Fitting a minibinder to a Streptomyces nucleoside 2-deoxyribosyltransferase domain protein

The chemical problem at this site was to cover a largely nonpolar helical surface while accommodating the polar side chains and backbone groups around it. The target was a nucleoside 2-deoxyribosyltransferase domain-containing protein from Streptomyces, and the binder had 69 residues. All structures and binding outcomes here were computer predictions, not measurements.

Target sequence: MRYVEAPEEFTGPGLCLFLAGGISDCPDWQKTTTAALDDLDVTVFNPRRNHFPVHAPNAEAAQVAWEYSHLRRADLVMFWFPDSPSSHQPIALYELGMAAASQATDLIVGADLGYVRRTNVVAQLEHACPGLHVHATFADTIASCRTAIRTAR

Starting binder: MRRRDRDDLSDEERERERLRRGYKLAFRFFLALFSSNDPQARREARELLAQILYQARRAGEDDIDALFE

Backbone model:
């Protein structure tokens, strides 16, 4: 596994996976996911930064640009929506809408049973991506992600 | 020129149609948040709508109203 965290750029070849979903007031499930994929031949894009430069000019614009370019590069996108009572993850929902509209990108989608928008995510994806299963647990989402990586190789 | 006729969509036109489908689906997520009684959800709905509008305008979308049909 190759690990690429924002703001590092990646322009190399090979299978790329973008980790999308909950960040604000969420467990660091991105770290757990990267550890669970360590044995696989995949490049993992993590938008969740250890240190966001809140005082740097253009930091938000640079983050948006990084996310845009790496979402476009990704062959797979894993979405995880944790049970987070403080945030419904509006930017992750934006990204889910954009990714679900793509025909070139494969999706792995999980939403905790306690995620307040889970029912809406399931209902909307039934129309946008018929046959796409929304996993109910993080463990099942990881397992599906690992299967998708092995099958794409 | 001939590849830009209505009979053969360019790569740029296909990408624009993909973006429009994306904005429309993101807007449906917005409607769900906006209809909530939870003030946090309503604040986040405004954030999601702002993101949709910002990205659509940056992508050169001229007819914003058509995105929400």
């Amino acid at each position: 596994m190759r690990y690429v965290e924002a703001p590092e750029e990646f322009t190399g070849p090979g299978l790329c996976l973008f980790l999308a979903g909950g960040i604000s007031d969420c467990p660091d499930w991105q770290k757990t996911t990267t550890a669970a994929l360590d044995d696989l031949d995949v490049t993992v894009f993590n938008p969740r930064r250890n240190h966001f430069p809140v005082h740097a000019p253009n930091a938000e614009a640079a983050q948006v640009a990084w996310e845009y370019s790496h979402l476009r590069r990704a062959d797979l996108v894993m979405f995880w929506f944790p049970d987070s009572p403080s945030s419904h993850q509006p930017i992750a929902l934006y990204e889910l809408g954009m990714a679900a509209a793509s025909q070139a990108t494969d999706l792995i989608v999980g939403a905790d049973l306690g995620y307040v928008r889970r029912t809406n995510v399931v209902a909307q994806l039934e129309h946008a991506c018929p046959g796409l299963h929304v996993h109910a647990t993080f463990a099942d989402t990881i397992a599906s992600c690992r299967t998708a990586i092995r099958t794409a190789r | 020129m001939r590849r830009r006729d209505r009979d053969d969509l360019s790569d740029e036109e296909r990408e624009r149609e993909r973006l429009r489908r994306g904005y429309k689906l993101a807007f449906r997520f917005f409607l769900a948040l906006f209809s909530s009684n939870d003030p946090q959800a309503r604040r986040e709905a405004r954030e999601l709508l702002a993101q949709i509008l910002y990205q659509a305008r940056r992508a050169g979308e001229d007819d914003i109203d058509a995105l929400f049909e």

The binder's first helix lay across the target's Leu93 to Ala101 stretch and reached Asn120 and Gln124. Its second helix ran from the target's Ser86 to His88 loop past Pro90 to Tyr94. Each trial made replacements in the binder and was compared with the incumbent, the best design up to that point.

Trial 1 made Glu47→Arg, and predicted binding was greatly reduced. In the second helix, Glu47 had rested against the target's Pro90, but the variant could not be placed confidently on the target. The replacement reversed the charge and lengthened the side chain, though that proline contact did not explain so large a loss.

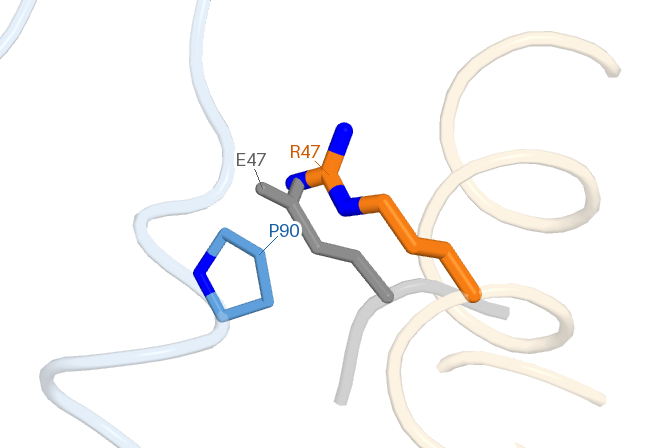
Glu47→Arg beside the target's Pro90, with the old side chain in gray, the new one in orange and target residues in blue. In every panel, a dashed line is a polar contact in that particular model; only those that persist from model to model count as bonds in the text.

Trial 2 combined Ala26→Ile, Ala41→Pro and Gln55→Asn, and predicted binding fell sharply. Ala26 and Gln55 had both leaned on the target's Tyr94, while Ala41 grazed its His88. No reliable complex emerged. Isoleucine may have crowded the tyrosine, or proline may have disrupted the second helix, but the effects were not separated.

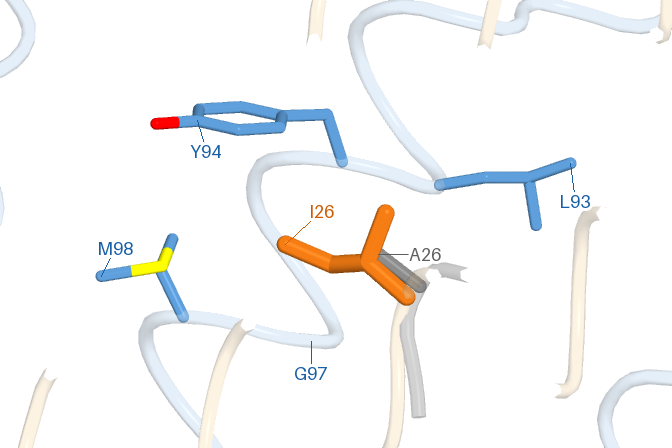
Ala26→Ile with the target's Leu93, Tyr94, Gly97 and Met98.

Trial 3 tested Glu44→Thr, which strongly reduced predicted binding. Glu44 had hydrogen-bonded to the target's Ser87 and His88, including the histidine's backbone, and lay against Pro90. With threonine, the binder's position became uncertain. A short, branched, neutral side chain was probably a poor substitute for a carboxylate facing this loop.

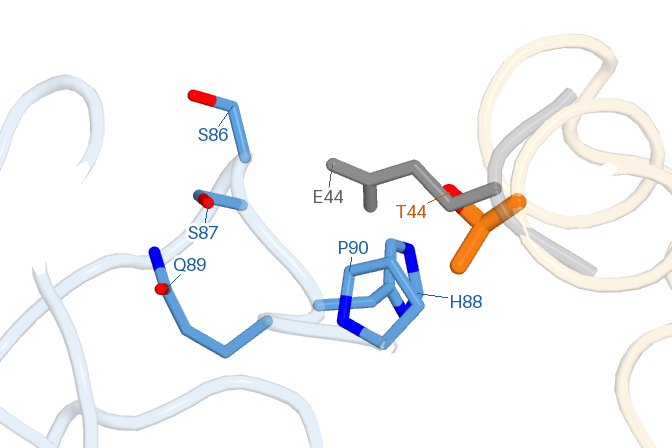
Glu44→Thr at the target's Ser86 to Pro90 segment.

In trial 4, Gln51→Val left predicted binding essentially unchanged. Glutamine had touched the target's Ile91 and Tyr94, and valine kept only the tyrosine contact. Neither the amide nor the reach to Ile91 seemed essential, but the incumbent stayed.

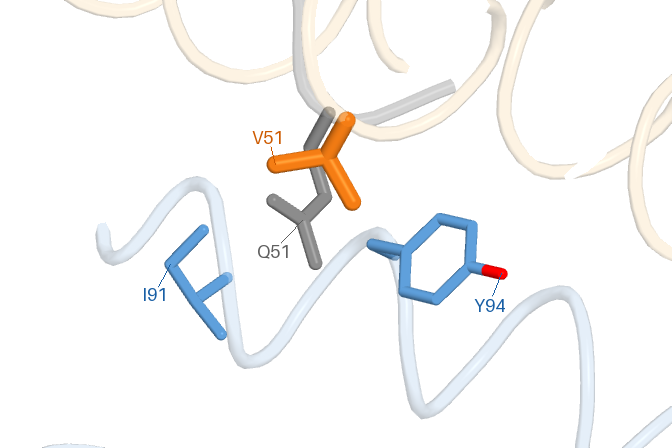
Gln51→Val near the target's Ile91 and Tyr94.

Trial 5 made Arg18→Asp, with no clear change in predicted binding. Arg18, in the first helix, had sat against the target's Ser102. Aspartate kept that contact, touched Ala101 and hydrogen-bonded to the backbone of Gln103, while the binder's Arg21 settled against Ala101. This edge apparently accepted either charge, and the replacement was not kept.

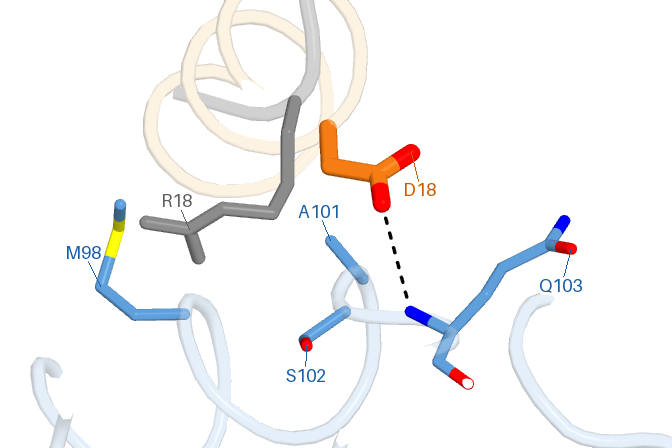
Arg18→Asp with the target's Met98, Ala101, Ser102 and Gln103.

Trial 6 brought together Ala26→Ser, Ile52→Val and Gln55→Ile, and predicted binding stayed about level. All three positions still touched the target's Tyr94. Ser26 added hydrogen bonds to the backbone of Tyr94 and Met98, and Ile55 reached the target's Tyr68 and Met98. Elsewhere contacts shifted both ways: the binder's Tyr23 lost Met98, for example, while its Phe29 gained Gly97. Gains and losses may have cancelled, and the incumbent remained.

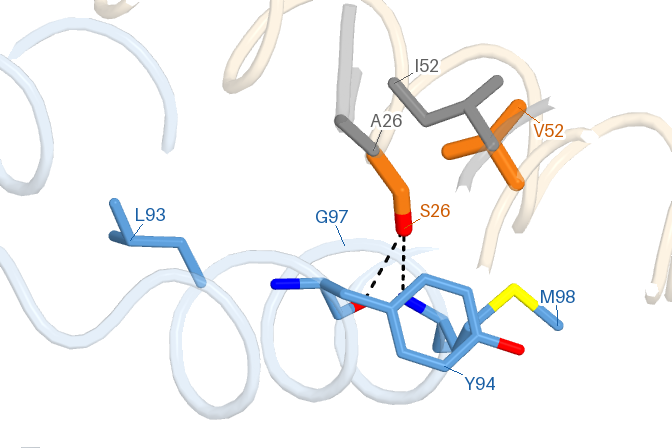
Ala26→Ser and Ile52→Val with the target's Leu93, Tyr94, Gly97 and Met98.

Trial 7 made Gly22→Ala, Ala32→Met and Arg58→Ala, and predicted binding dropped steeply. Gly22 had skimmed the target's Gly97, Met98 and Ala101, and Arg58 had only brushed Val64. Ala32 had lain against the target's Asn120, with its backbone hydrogen-bonded to Arg117. The variant had no dependable placement. Added bulk at 22 or 32 could have held the first helix off the surface, though neither was tested alone.

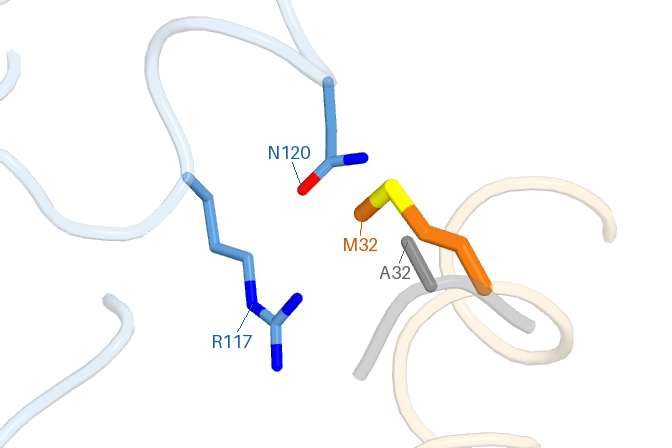
Ala32→Met beside the target's Arg117 and Asn120.

With Arg21→Leu, Tyr23→Phe and Glu44→Met in trial 8, predicted binding was much reduced. Arg21 had hydrogen-bonded to the backbone of the target's Ala101, Tyr23 had touched Met98, and Glu44 had bonded to the Ser87 and His88 loop. No convincing complex was modelled. All three replacements removed polar groups, and the earlier threonine result made the lost carboxylate a reasonable suspect.

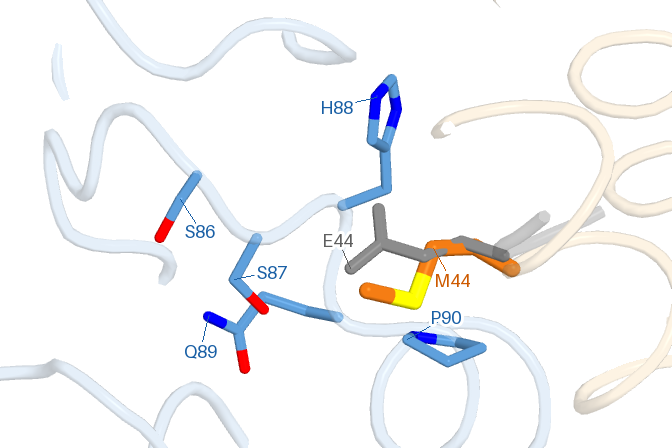
Glu44→Met at the target's Ser86 to Pro90 segment.

Trial 9 tried Ala26→Leu, Glu44→Asp and Ile52→Met, and predicted binding suffered a large loss. Ala26 and Ile52 had met the target's Tyr94 from opposite helices of the binder, and Glu44 had engaged the loop. The variant's placement was unreliable. Aspartate kept the charge with less reach, while leucine put bulk where only alanine and serine had been tolerated, so the cause remained open.

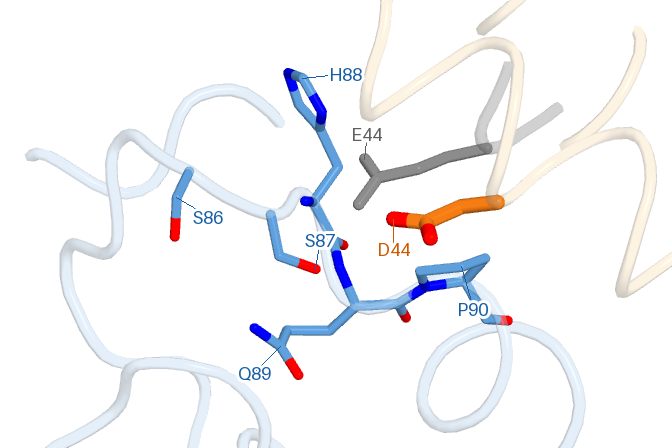
Glu44→Asp, overlaid on the incumbent's pose, at the target's Ser86 to Pro90 segment.

Trial 10 made Leu25→Ile, and predicted binding improved. Leucine, in the first helix, had touched the target's Gly97 and Gln124. Isoleucine kept Gly97 and exchanged Gln124 for Ala100, Ala101 and Ala128. Branching closer to the backbone probably suited this shallow patch of small, nonpolar residues. The Ile25 design became the incumbent.

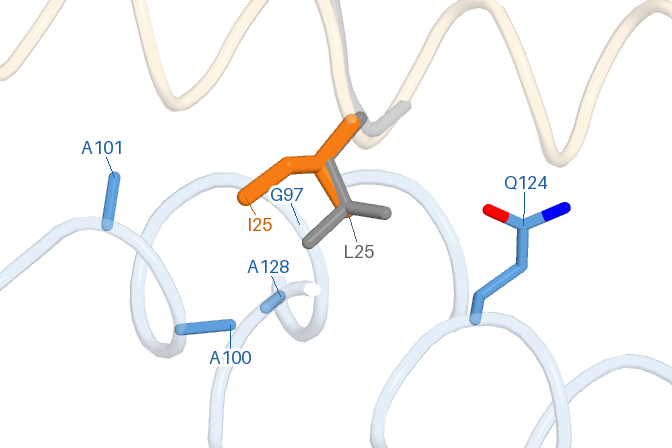
Leu25→Ile among the target's Gly97, Ala100, Ala101, Gln124 and Ala128.

In trial 11, Arg6→Tyr made no appreciable difference to predicted binding. Neither residue held a lasting contact with the target, so this early part of the first helix seemed to lie outside the interface. The incumbent was retained.

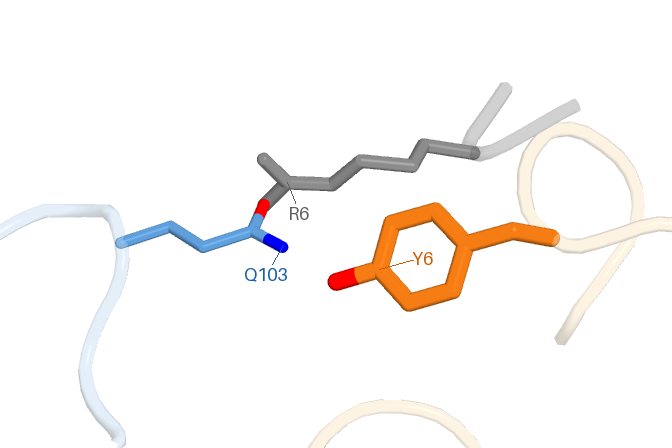
Arg6→Tyr shown with the target's Gln103.

Trial 12 combined Gly22→Ile, Ile25→Gln and Ala41→Ser, which reduced predicted binding severely. Gly22 and Ile25 had faced the target's Gly97 to Ala101 surface, and Ala41 had lightly touched His88 and Arg117. The binder no longer settled in a credible position. Bulk in place of glycine, or an amide on the alanine patch, could each have been responsible, and serine was not cleared either.

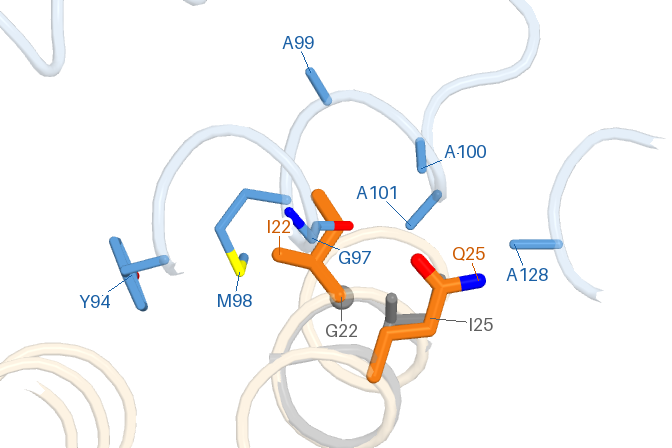
Ile25→Gln and Gly22→Ile, overlaid on the incumbent's pose, with the target's Tyr94, Gly97 to Ala101 and Ala128.

Trial 13 tested Ala41→Ile, and predicted binding was far weaker. Alanine, in the second helix, had made only glancing contact with the target's His88 and Arg117, and the variant gave no trustworthy complex. The light contact probably marked a narrow gap that could not take a bulky, branched side chain.

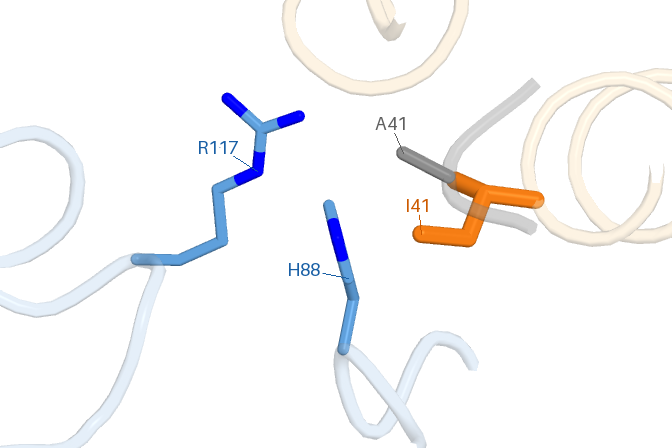
Ala41→Ile near the target's His88 and Arg117.

Trial 14 made Arg18→Glu, Ala26→Arg and Phe29→Tyr, and predicted binding was heavily reduced. Arg18 had been close to the target's like-charged Arg72, so glutamate looked chemically reasonable there. Ala26, however, had been against Tyr94, and Phe29 had nestled among the target's Leu93, Leu96, Asn120, Val121 and Gln124. No firm placement was found. A long, charged residue at 26 or a hydroxyl in that mostly nonpolar pocket were plausible causes.

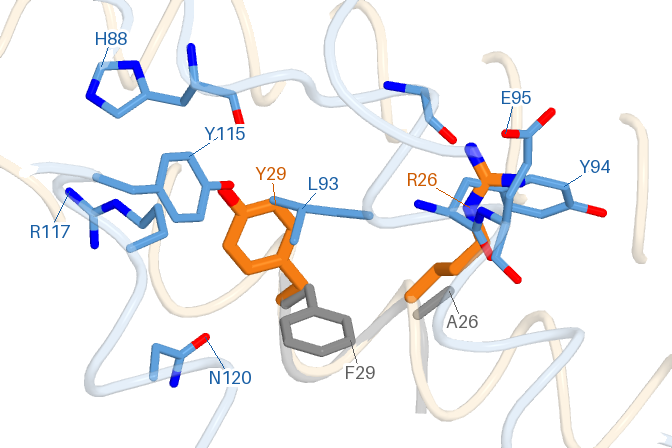
Phe29→Tyr and Ala26→Arg, overlaid on the incumbent's pose, with target residues including Leu93, Tyr94, Arg117 and Asn120.

Trial 15 combined Arg6→Tyr, Tyr23→Trp and Leu33→Met, and predicted binding was improved. Tyr23 had touched the target's Met98, whereas tryptophan lay against both Met98 and Tyr94 and hydrogen-bonded to the latter. Met33 kept leucine's contacts with the target's His88 and Arg117, Tyr6 stayed clear, and the binder's Glu44 lost its bond to the His88 side chain. The larger indole ring offered the likeliest explanation, but its effect was not separated from methionine's. All three replacements passed into the new incumbent.

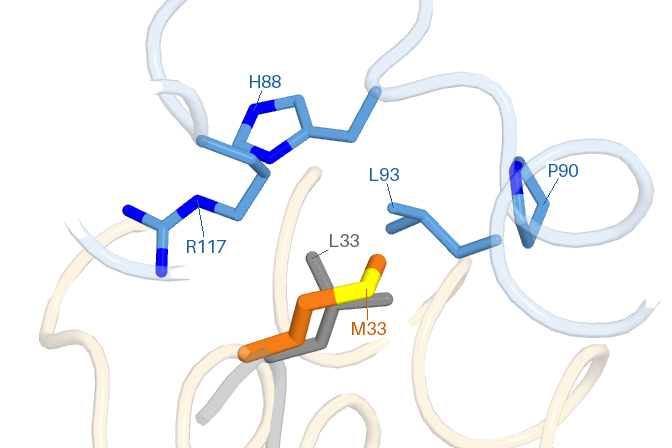
Leu33→Met with the target's His88, Pro90, Leu93 and Arg117.

In trial 16, Leu19→Ile, Trp23→Tyr and Glu44→Met greatly reduced predicted binding. Leu19 had just brushed the target's Met98, Trp23 had spanned Tyr94 and Met98, and Glu44 had bonded to Ser87 and the His88 backbone. The complex could not be modelled with confidence. Since tyrosine at 23 had supported a complex before, losing the carboxylate seemed the more likely cause.

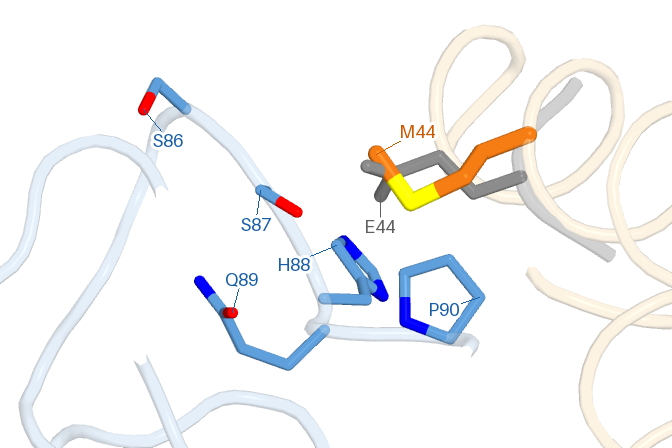
Glu44→Met, overlaid on the incumbent's pose, at the target's Ser86 to Pro90 segment.

Trial 17 made Glu44→Asp alone, and predicted binding was about the same. Aspartate lost the target's Ser87 but kept the hydrogen bond to the His88 backbone and the contact with Pro90. The binder's Met33 and Glu47 also picked up the target's Leu93 and Ile91, respectively. A shorter acid apparently sufficed, which shifted suspicion in trial 9 toward the other replacements, although the background had since changed. The incumbent kept glutamate.

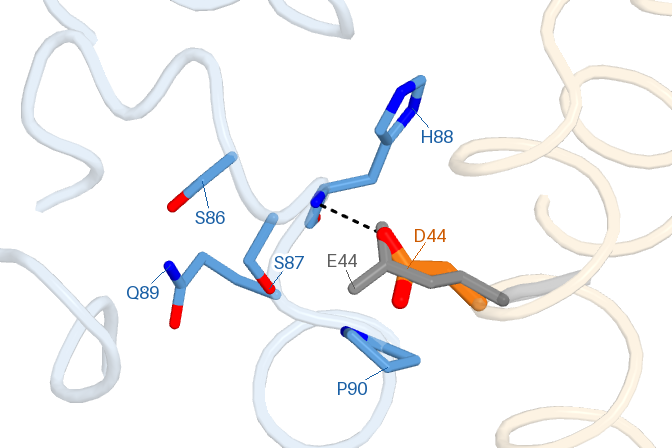
Glu44→Asp at the target's Ser86 to Pro90 segment.

Trial 18 tried Trp23→Met, Gln40→Tyr and Gln55→Met, and predicted binding declined sharply. Met23 only skimmed the target's Met98 and lost Tyr94 entirely. Tyr40 kept glutamine's hydrogen bond to the target's Ser86 backbone and added Ser87, while Met55 kept Tyr94 and added Tyr68. Losing the aromatic ring at 23 may have outweighed those gains, though no replacement was isolated.

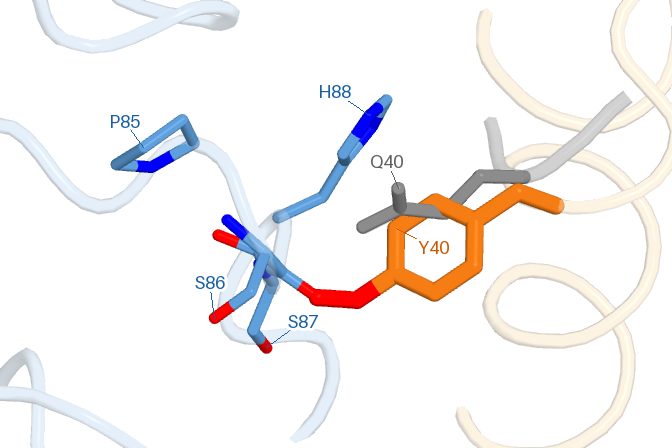
Gln40→Tyr beside the target's Pro85, Ser86, Ser87 and His88.

Trial 19 made Arg21→Lys, and predicted binding was effectively unchanged. Arginine had hydrogen-bonded to the backbone of the target's Ala101, while lysine simply rested against that residue. The bond seemed dispensable, at least with a long, positive side chain in place, and the incumbent stood.

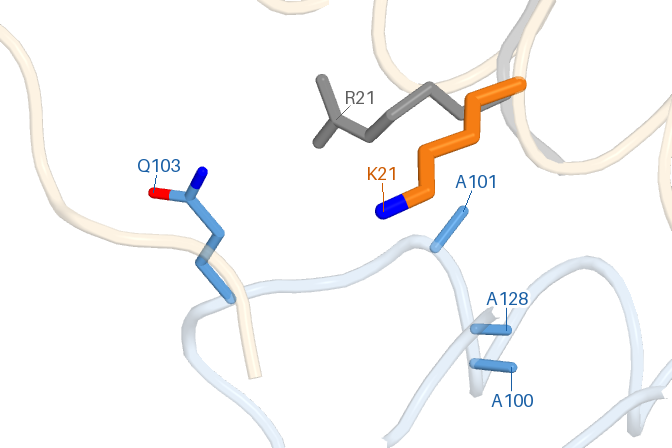
Arg21→Lys with the target's Ala100, Ala101, Gln103 and Ala128.

The best design overall came from trial 15 and carried Arg6→Tyr, Tyr23→Trp, Leu25→Ile and Leu33→Met. Its predicted binding was improved over the start, and its confidently modelled interface also showed a salt bridge from the binder's Glu15 to the target's Arg72.

Final binder: MRRRDYDDLSDEERERERLRRGWKIAFRFFLAMFSSNDPQARREARELLAQILYQARRAGEDDIDALFE

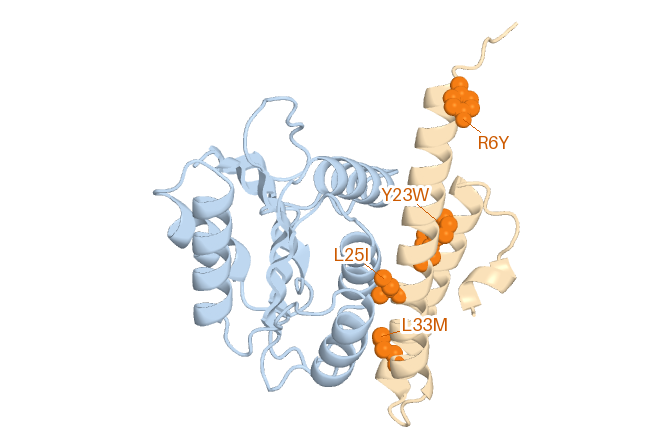
The final complex, with the target in pale blue, the binder in pale orange and the side chains that differ from the start as orange spheres.

For this target, the predictions favored a closely fitted nonpolar first helix. That meant isoleucine at binder position 25 on the target's alanine patch and an aromatic residue at 23, with tryptophan reaching Tyr94 and Met98 alongside methionine at 33 in the best design. The binder's Phe29 filled the pocket by Leu93, Leu96 and Val121, though it was never varied alone. On the second helix, the predictions favored an acid at 44 facing the target's His88 backbone, glutamate over arginine at 47 and alanine over isoleucine at 41, with Leu48 and Ile52 helping to cover the target's Tyr94. Binder positions 6, 18, 21 and 51 tolerated the single replacements tried. The changes to avoid were removing the acid at 44, reversing the charge at 47 and adding bulk at 41. Larger side chains at 22, 26 and 32 also looked unfavorable, although that evidence came only from combined replacements.